The target is a response regulator transcription factor from Anaerolineae.

Target sequence: MQLQIAFETKQQSPLSSREWDILLLLAEDYSNAQIARHLVISQHTVKVHLRHIFEKLEAQSRLGVVLLALRRGWLTLV

Starting nanobody, numbered sequentially along its chain: DVQLQESGGGLVQAGGSLRLSCAASGSIFSLVMVGWWRQAPGKEREFVARIIGRRSEFLADSVKGRFTISIDSAENTLALQMNRLKPEDTAVYYCFAIRGRDYWGQGTQVTVSS

Folding the sequences together gives this model.
């Protein structure tokens, strides 16, 4: 599965730059530990960002976040 | 599978510059994250720089202001421009990428002499 980002629609997103980075890695099915390692931040920081993403997008789960991003055209399946 | 191949390493005097390139087997724009890590003898691999989503750039504090990371779309390569090199920058430099999993190159040696 290959995901692509539609940067032209990002201007309507409530997500910060770091939250976008986390969303992209989340969409690659990476664990919090893997995200933390690749972004060189703590797992606690990843969890805080995820909580803010869930809040901003009114999502209930990681899957919900990814599905919402796909529906809004922020991500594209290839 | 993504295959990564580094080039551009070598011996350079302190204060000098060097440009590393990393060629990817598929379109580099299909990769969610691309970047560079380095490993000096006897030390753990350390982060140098990354690009996420083709525009979110981040560099380690130790190289900020001296190194620049970029994607060359015409050449389909990831580049690391290294300026004002120091002996402490001596290491094997590894290209890495993410698309569903981690991919690593074999590394290229950079040696900075005083």
């Amino acid at each position: 599965m290959q995901l692509q980002i539609a940067f032209e629609t990002k201007q309507q997103s409530p997500l910060s730059s770091r939250e976008w980075d986390i969303l992209l890695l989340l969409a690659e099915d990476y664990s919090n530990a893997q995200i933390a390692r690749h972004l060189v931040i703590s797992q606690h920081t990843v969890k805080v960002h995820l909580r803010h993403i869930f809040e901003k997008l009114e999502a209930q789960s990681r899957l919900g976040v990814v599905l919402l991003a796909l529906r809004r055209g922020w991500l594209t399946l290839v | 599978d993504v295959q990564l191949q580094e080039s551009g390493g070598g011996l350079v005097q302190a204060g000098g510059s060097l440009r590393l390139s990393c060629a990817a087997s598929g379109s580099i724009f299909s990769l969610v994250m691309v970047g560079w890590w380095r490993q000096a003898p006897g030390k753990e691999r350390e982060f140098v720089a990354r690009i996420i989503g083709r525009r979110s750039e981040f560099l380690a504090d130790s190289v900020k202001g001296r190194f620049t990371i970029s994607i060359d779309s015409a050449e389909n390569t990831l580049a690391l421009q290294m300026n004002r090199l120091k002996p402490e920058d001596t290491a094997v430099y590894y290209c890495f990428a993410i698309r569903g999993r981690d991919y690593w190159g074999q590394g290229t040696q950079v040696t900075v002499s005083s």

All structures and binding outcomes here are a model's predictions, and none comes from an experiment.

The first candidate puts serine in place of the nanobody's Gly53 and glycine in place of Asp102, and it scores below its parent, the starting design. The model cannot place it with confidence. Gly53 only grazes the target, whereas Asp102 in CDR3 hydrogen-bonds to target Tyr30 and His38, so losing that side chain is the likelier cause.

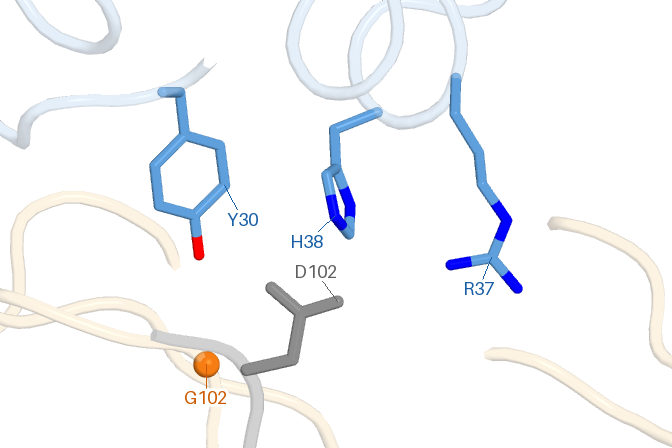
Glycine in place of Asp102 near target Tyr30, Arg37 and His38, with the old side chain gray, the new orange and target residues blue. In every panel, a dashed line is a polar contact in that particular model; some don't hold up in repeat predictions, and the text doesn't count them.

With alanine in place of Arg55 and aspartate in place of Arg99, predicted affinity is lower. The arginines rest against target Phe7 and Gln2, respectively. Shorter side chains may forfeit that packing, but there is no reliable pose to check.

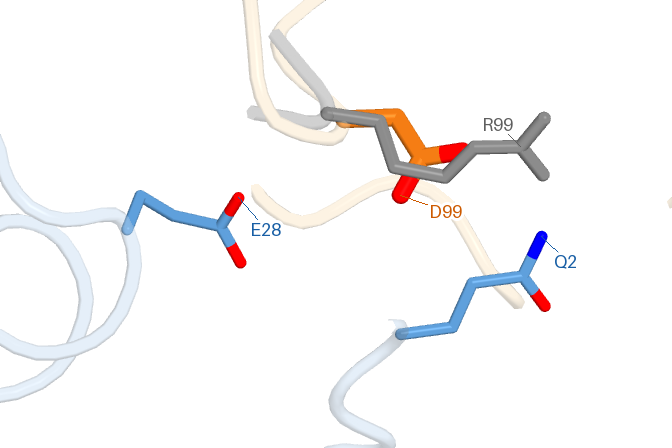
Aspartate in place of Arg99, with target Gln2 and Glu28.

Glutamine in place of Arg50, in CDR2, comes out ahead in the prediction and becomes the parent. The arginine packs against target Leu39 and bonds to its backbone, but lies close to target Arg18. Glutamine hydrogen-bonds to the backbone of target His38 instead, and its neutrality probably relieves repulsion. Nearby, binder Ile52, Ser56 and Phe58 gain contacts with target Leu25, Ser17 and Arg18, respectively.

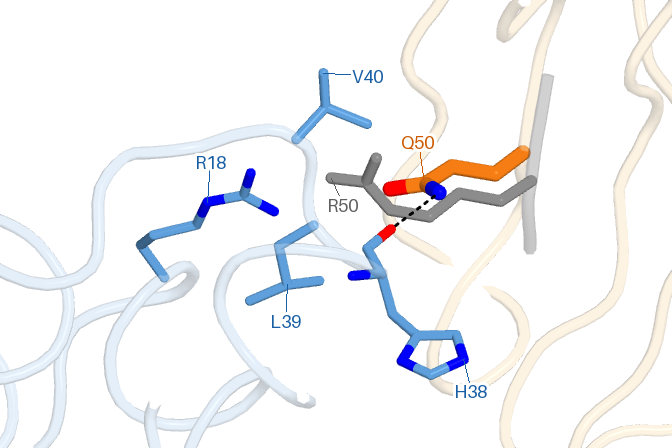
Glutamine in place of Arg50, with target Arg18, His38, Leu39 and Val40.

Phenylalanine in place of Arg101 scores far below the new parent. The arginine merely brushes target Tyr30, and the ring hardly reaches target Ser17. The pose shifts, however, costing CDR2 its contacts with target Leu25 and Ser17, so the damage may be indirect.

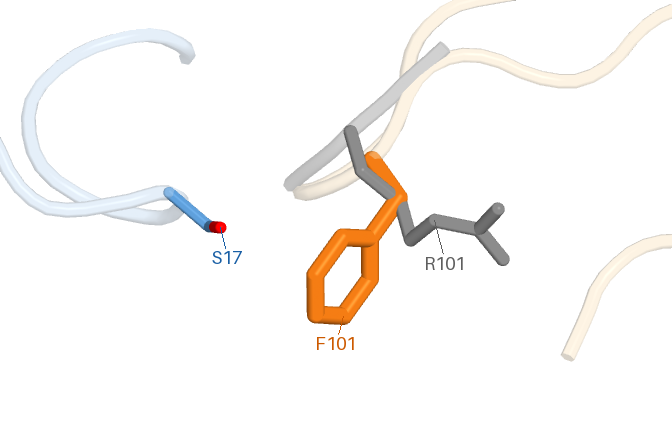
Phenylalanine in place of Arg101 near target Ser17, with the old binder laid onto the new pose.

Tyrosine in place of Leu31 and arginine in place of Gly100 make binding less likely, by the model. Position 31 in CDR1 loses a faint contact with target Phe7. Arg100 keeps the backbone hydrogen bond to target Glu28 but forms no salt bridge with it. The backbone bond to target Tyr30 passes from binder Asp102 to Arg101, suggesting that CDR3 sits differently.

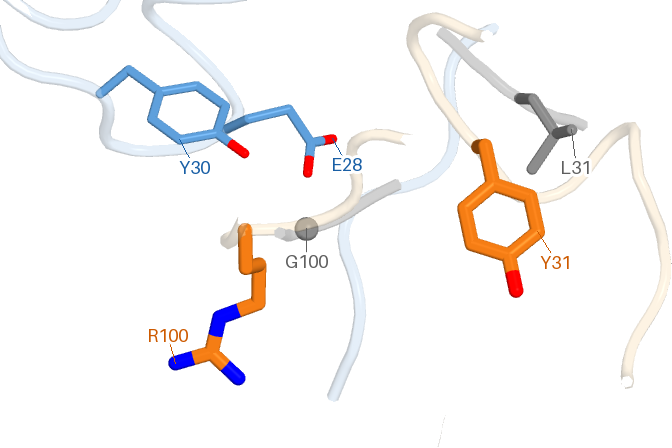
Arginine in place of Gly100 and tyrosine in place of Leu31, with target Glu28 and Tyr30.

The candidate with tryptophan in place of Ser30 and methionine in place of Gly100 comes out far behind in the prediction. Both add packing, tryptophan against target Gln4 and Val78 and methionine against target Glu28. Meanwhile binder Ile52 leaves target Leu25, and Asp102 loses its backbone bond to target Tyr30. These exchanges do not explain so large a drop.

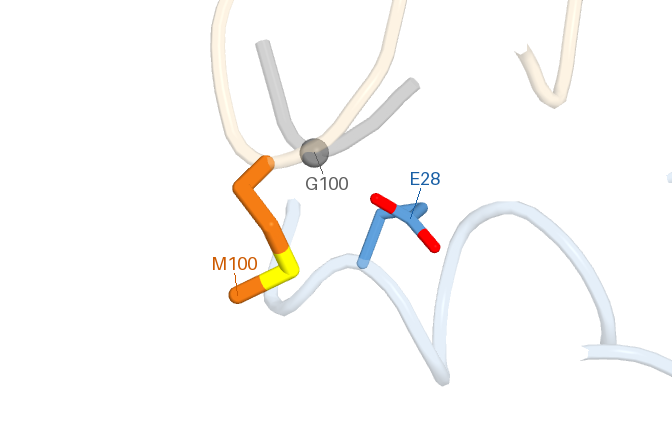
Methionine in place of Gly100, beside target Glu28.

Serine in place of Phe96 and alanine in place of Gly100 give much lower predicted affinity, with no dependable pose. Serine removes a ring that lies against target His38. Alanine may restrict the flexible backbone through which glycine bonds to target Glu28. Either could be responsible.

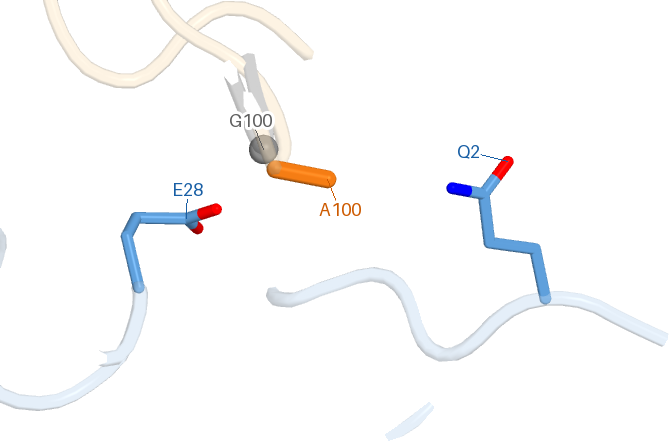
Alanine in place of Gly100, with target Gln2 and Glu28.

With arginine in place of Gln50 and lysine in place of Arg55, the candidate scores below the parent. Lys55 escapes the arginine's closeness to target Lys10 but finds no steady partner. Arg50 again faces target Arg18, and the neighboring contacts gained with glutamine disappear, supporting the idea that positive charge suits this spot poorly.

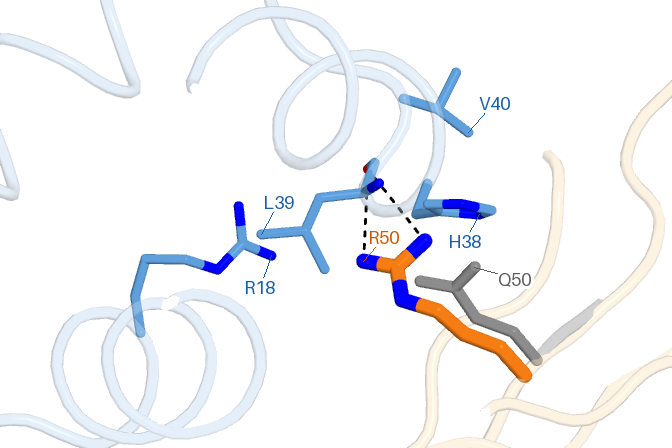
Arginine in place of Gln50, with target Arg18, His38, Leu39 and Val40.

Tryptophan in place of both Phe29 and Phe96 leaves the nanobody far less likely to bind, by the model. Phe29 only skims target Phe7, while Phe96 lies against target His38. The larger rings may not fit, though the pose is too uncertain to tell.

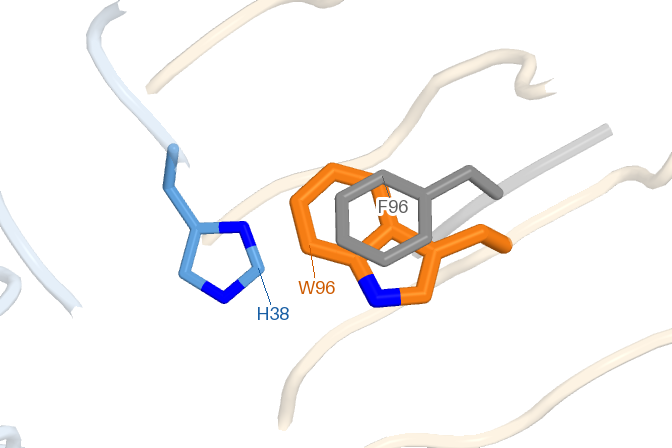
Tryptophan in place of Phe96, beside target His38.

For phenylalanine in place of Ile52 with alanine in place of Arg55, predicted affinity is much lower and no clear pose emerges. Ile52 fits against target Asp21 and Leu25, where a ring may be too bulky. Alanine should ease repulsion from target Lys10, which casts suspicion on position 52 without isolating it.

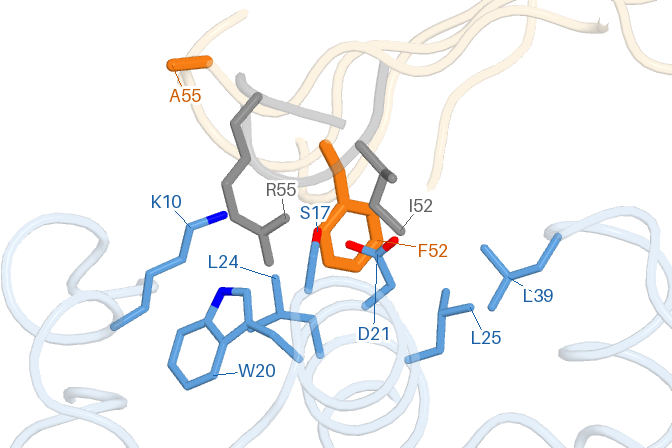
Phenylalanine in place of Ile52 and alanine in place of Arg55, with target residues including Lys10, Asp21 and Leu25.

Leucine in place of Met33, in CDR1, comes out behind in the prediction. Methionine packs against target His38, which the shorter, branched leucine scarcely reaches. Binder Asp102 also loses its packing on that histidine and its backbone bond to target Tyr30. Reach seems to matter here as well as hydrophobicity.

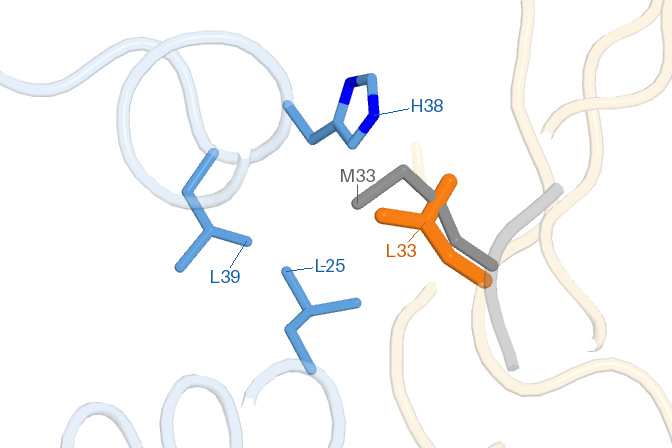
Leucine in place of Met33, with target Leu25, His38 and Leu39.

Isoleucine in place of Leu31, paired with tyrosine in place of Arg99, scores far below the parent and leaves the pose unresolved. Leu31 has little contact to lose, but Arg99 both packs against and hydrogen-bonds to target Gln4. A rigid ring may be unable to do the same.

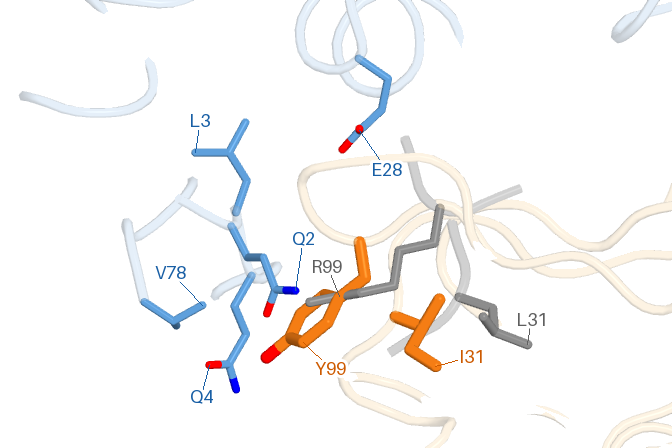
Tyrosine in place of Arg99 and isoleucine in place of Leu31, with target Gln2, Leu3, Gln4, Glu28 and Val78.

With glutamate in place of Arg55 and aspartate in place of Ser56, predicted affinity is higher, and both substitutions carry forward. Where Arg55 brings a like charge near target Lys10, Glu55 packs against target Thr9 and Lys10 and bonds to the lysine's backbone. Asp56 forms a salt bridge with that lysine and keeps serine's hydrogen bond to target Ser17, though not the one to target Asp21. Complementing the lysine apparently outweighs bringing two aspartates together.

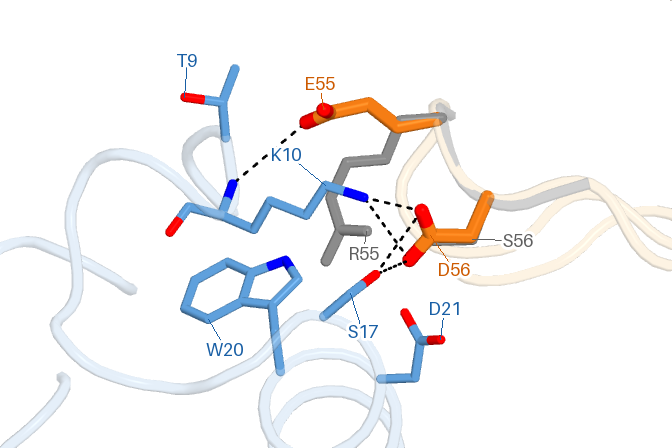
Aspartate in place of Ser56 and glutamate in place of Arg55, with target Thr9, Lys10, Ser17, Trp20 and Asp21.

Leucine in place of Phe96 and serine in place of Ile98 put the candidate far behind this parent in the prediction, without a trustworthy pose. Both original residues lean on target His38, and Ile98 also on target Tyr30. Shrinking them together probably strips nonpolar cover from those rings.

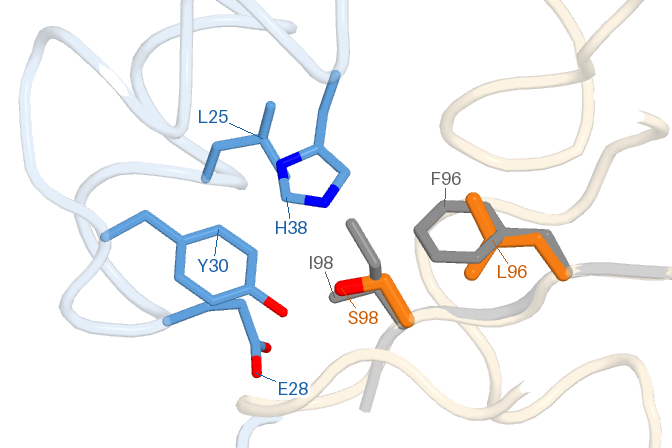
Serine in place of Ile98 and leucine in place of Phe96, laid onto the parent's pose near target Leu25, Glu28, Tyr30 and His38.

Aspartate in place of Ile52 and valine in place of Arg54 make binding much less likely, by the model, which settles on no firm pose. Aspartate would put a negative charge against target Asp21 and the nonpolar Leu25. Valine's side chain is short and cannot hydrogen-bond, so it may lose the arginine's packing on target Phe7 and its bond to that residue's backbone.

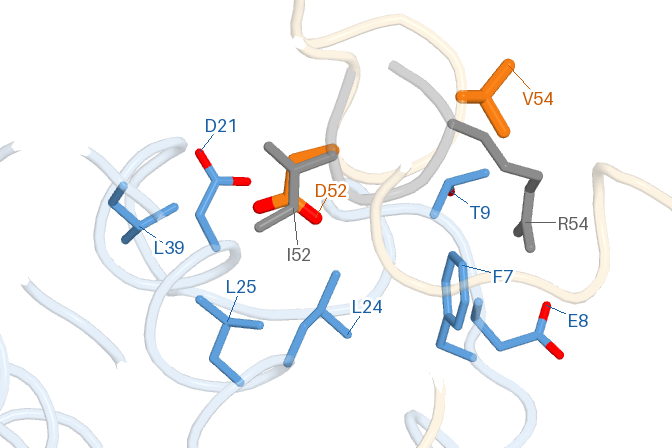
Aspartate in place of Ile52 and valine in place of Arg54, laid onto the parent's pose near target Phe7, Asp21 and Leu25.

A candidate carrying tyrosine in place of Ile52 and threonine in place of Gly100 scores far below the parent. Its placement is uncertain. The ring may crowd target Asp21 and Leu25, and the branched threonine may strain the loop at target Glu28.

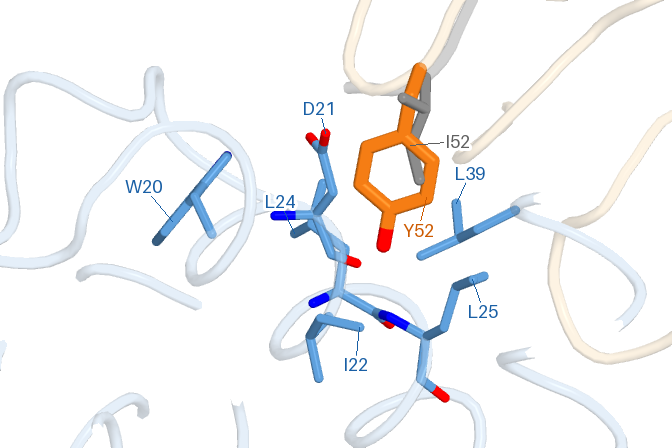
Tyrosine in place of Ile52, laid onto the parent's pose near target Asp21, Leu24, Leu25 and Leu39.

Glutamine in place of Phe58 and valine in place of Ile98 come out ahead in the prediction and are kept. Position 58 trades packing on target Arg18 for a hydrogen bond to the backbone of target Leu39. Valine holds on to target Tyr30 but not His38. Binder Asp102 regains packing on that histidine and Met33 on target Leu25, while Asp56 loses its bond to target Ser17. The new backbone bond may help, but neither substitution is tested alone.

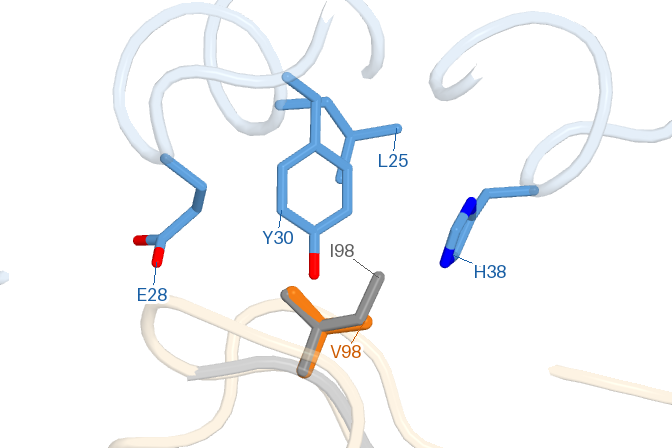
Valine in place of Ile98, with target Leu25, Glu28, Tyr30 and His38.

This last candidate is the best overall, combining Gln50, Glu55, Asp56, Gln58 and Val98. It scores far above the starting design, and its interface is predicted with confidence.

Final sequence: DVQLQESGGGLVQAGGSLRLSCAASGSIFSLVMVGWWRQAPGKEREFVAQIIGREDEQLADSVKGRFTISIDSAENTLALQMNRLKPEDTAVYYCFAVRGRDYWGQGTQVTVSS

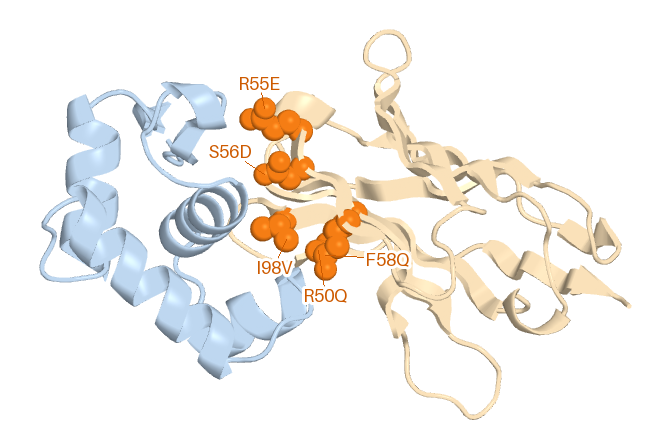
The final complex, with the target pale blue, the binder pale orange and side chains that differ from the start as orange spheres.

Against this target, the predictions favor a CDR2 matched to the local charges. Neutral hydrogen-bonding side chains at binder positions 50 and 58 meet the backbone of target His38 and Leu39, and an acidic pair at 55 and 56 meets target Lys10. Binder Ile52 supplies aliphatic packing, and Arg54 holds target Phe7.

Around target Tyr30 and His38, the favored binder has the long, flexible Met33, the ring of Phe96, a small branched hydrophobe at 98 and the hydrogen-bonding Asp102. It also keeps Gly100 at target Glu28 and Arg99 at target Gln4. Binder Val32 and Phe47 add packing but remain untested.

Single substitutions argue against arginine at 50, leucine at 33 and phenylalanine at 101. On paired evidence only, the predictions also disfavor aromatic or acidic residues at 52 and the replacements tried for Phe96, Arg99, Gly100 and Asp102.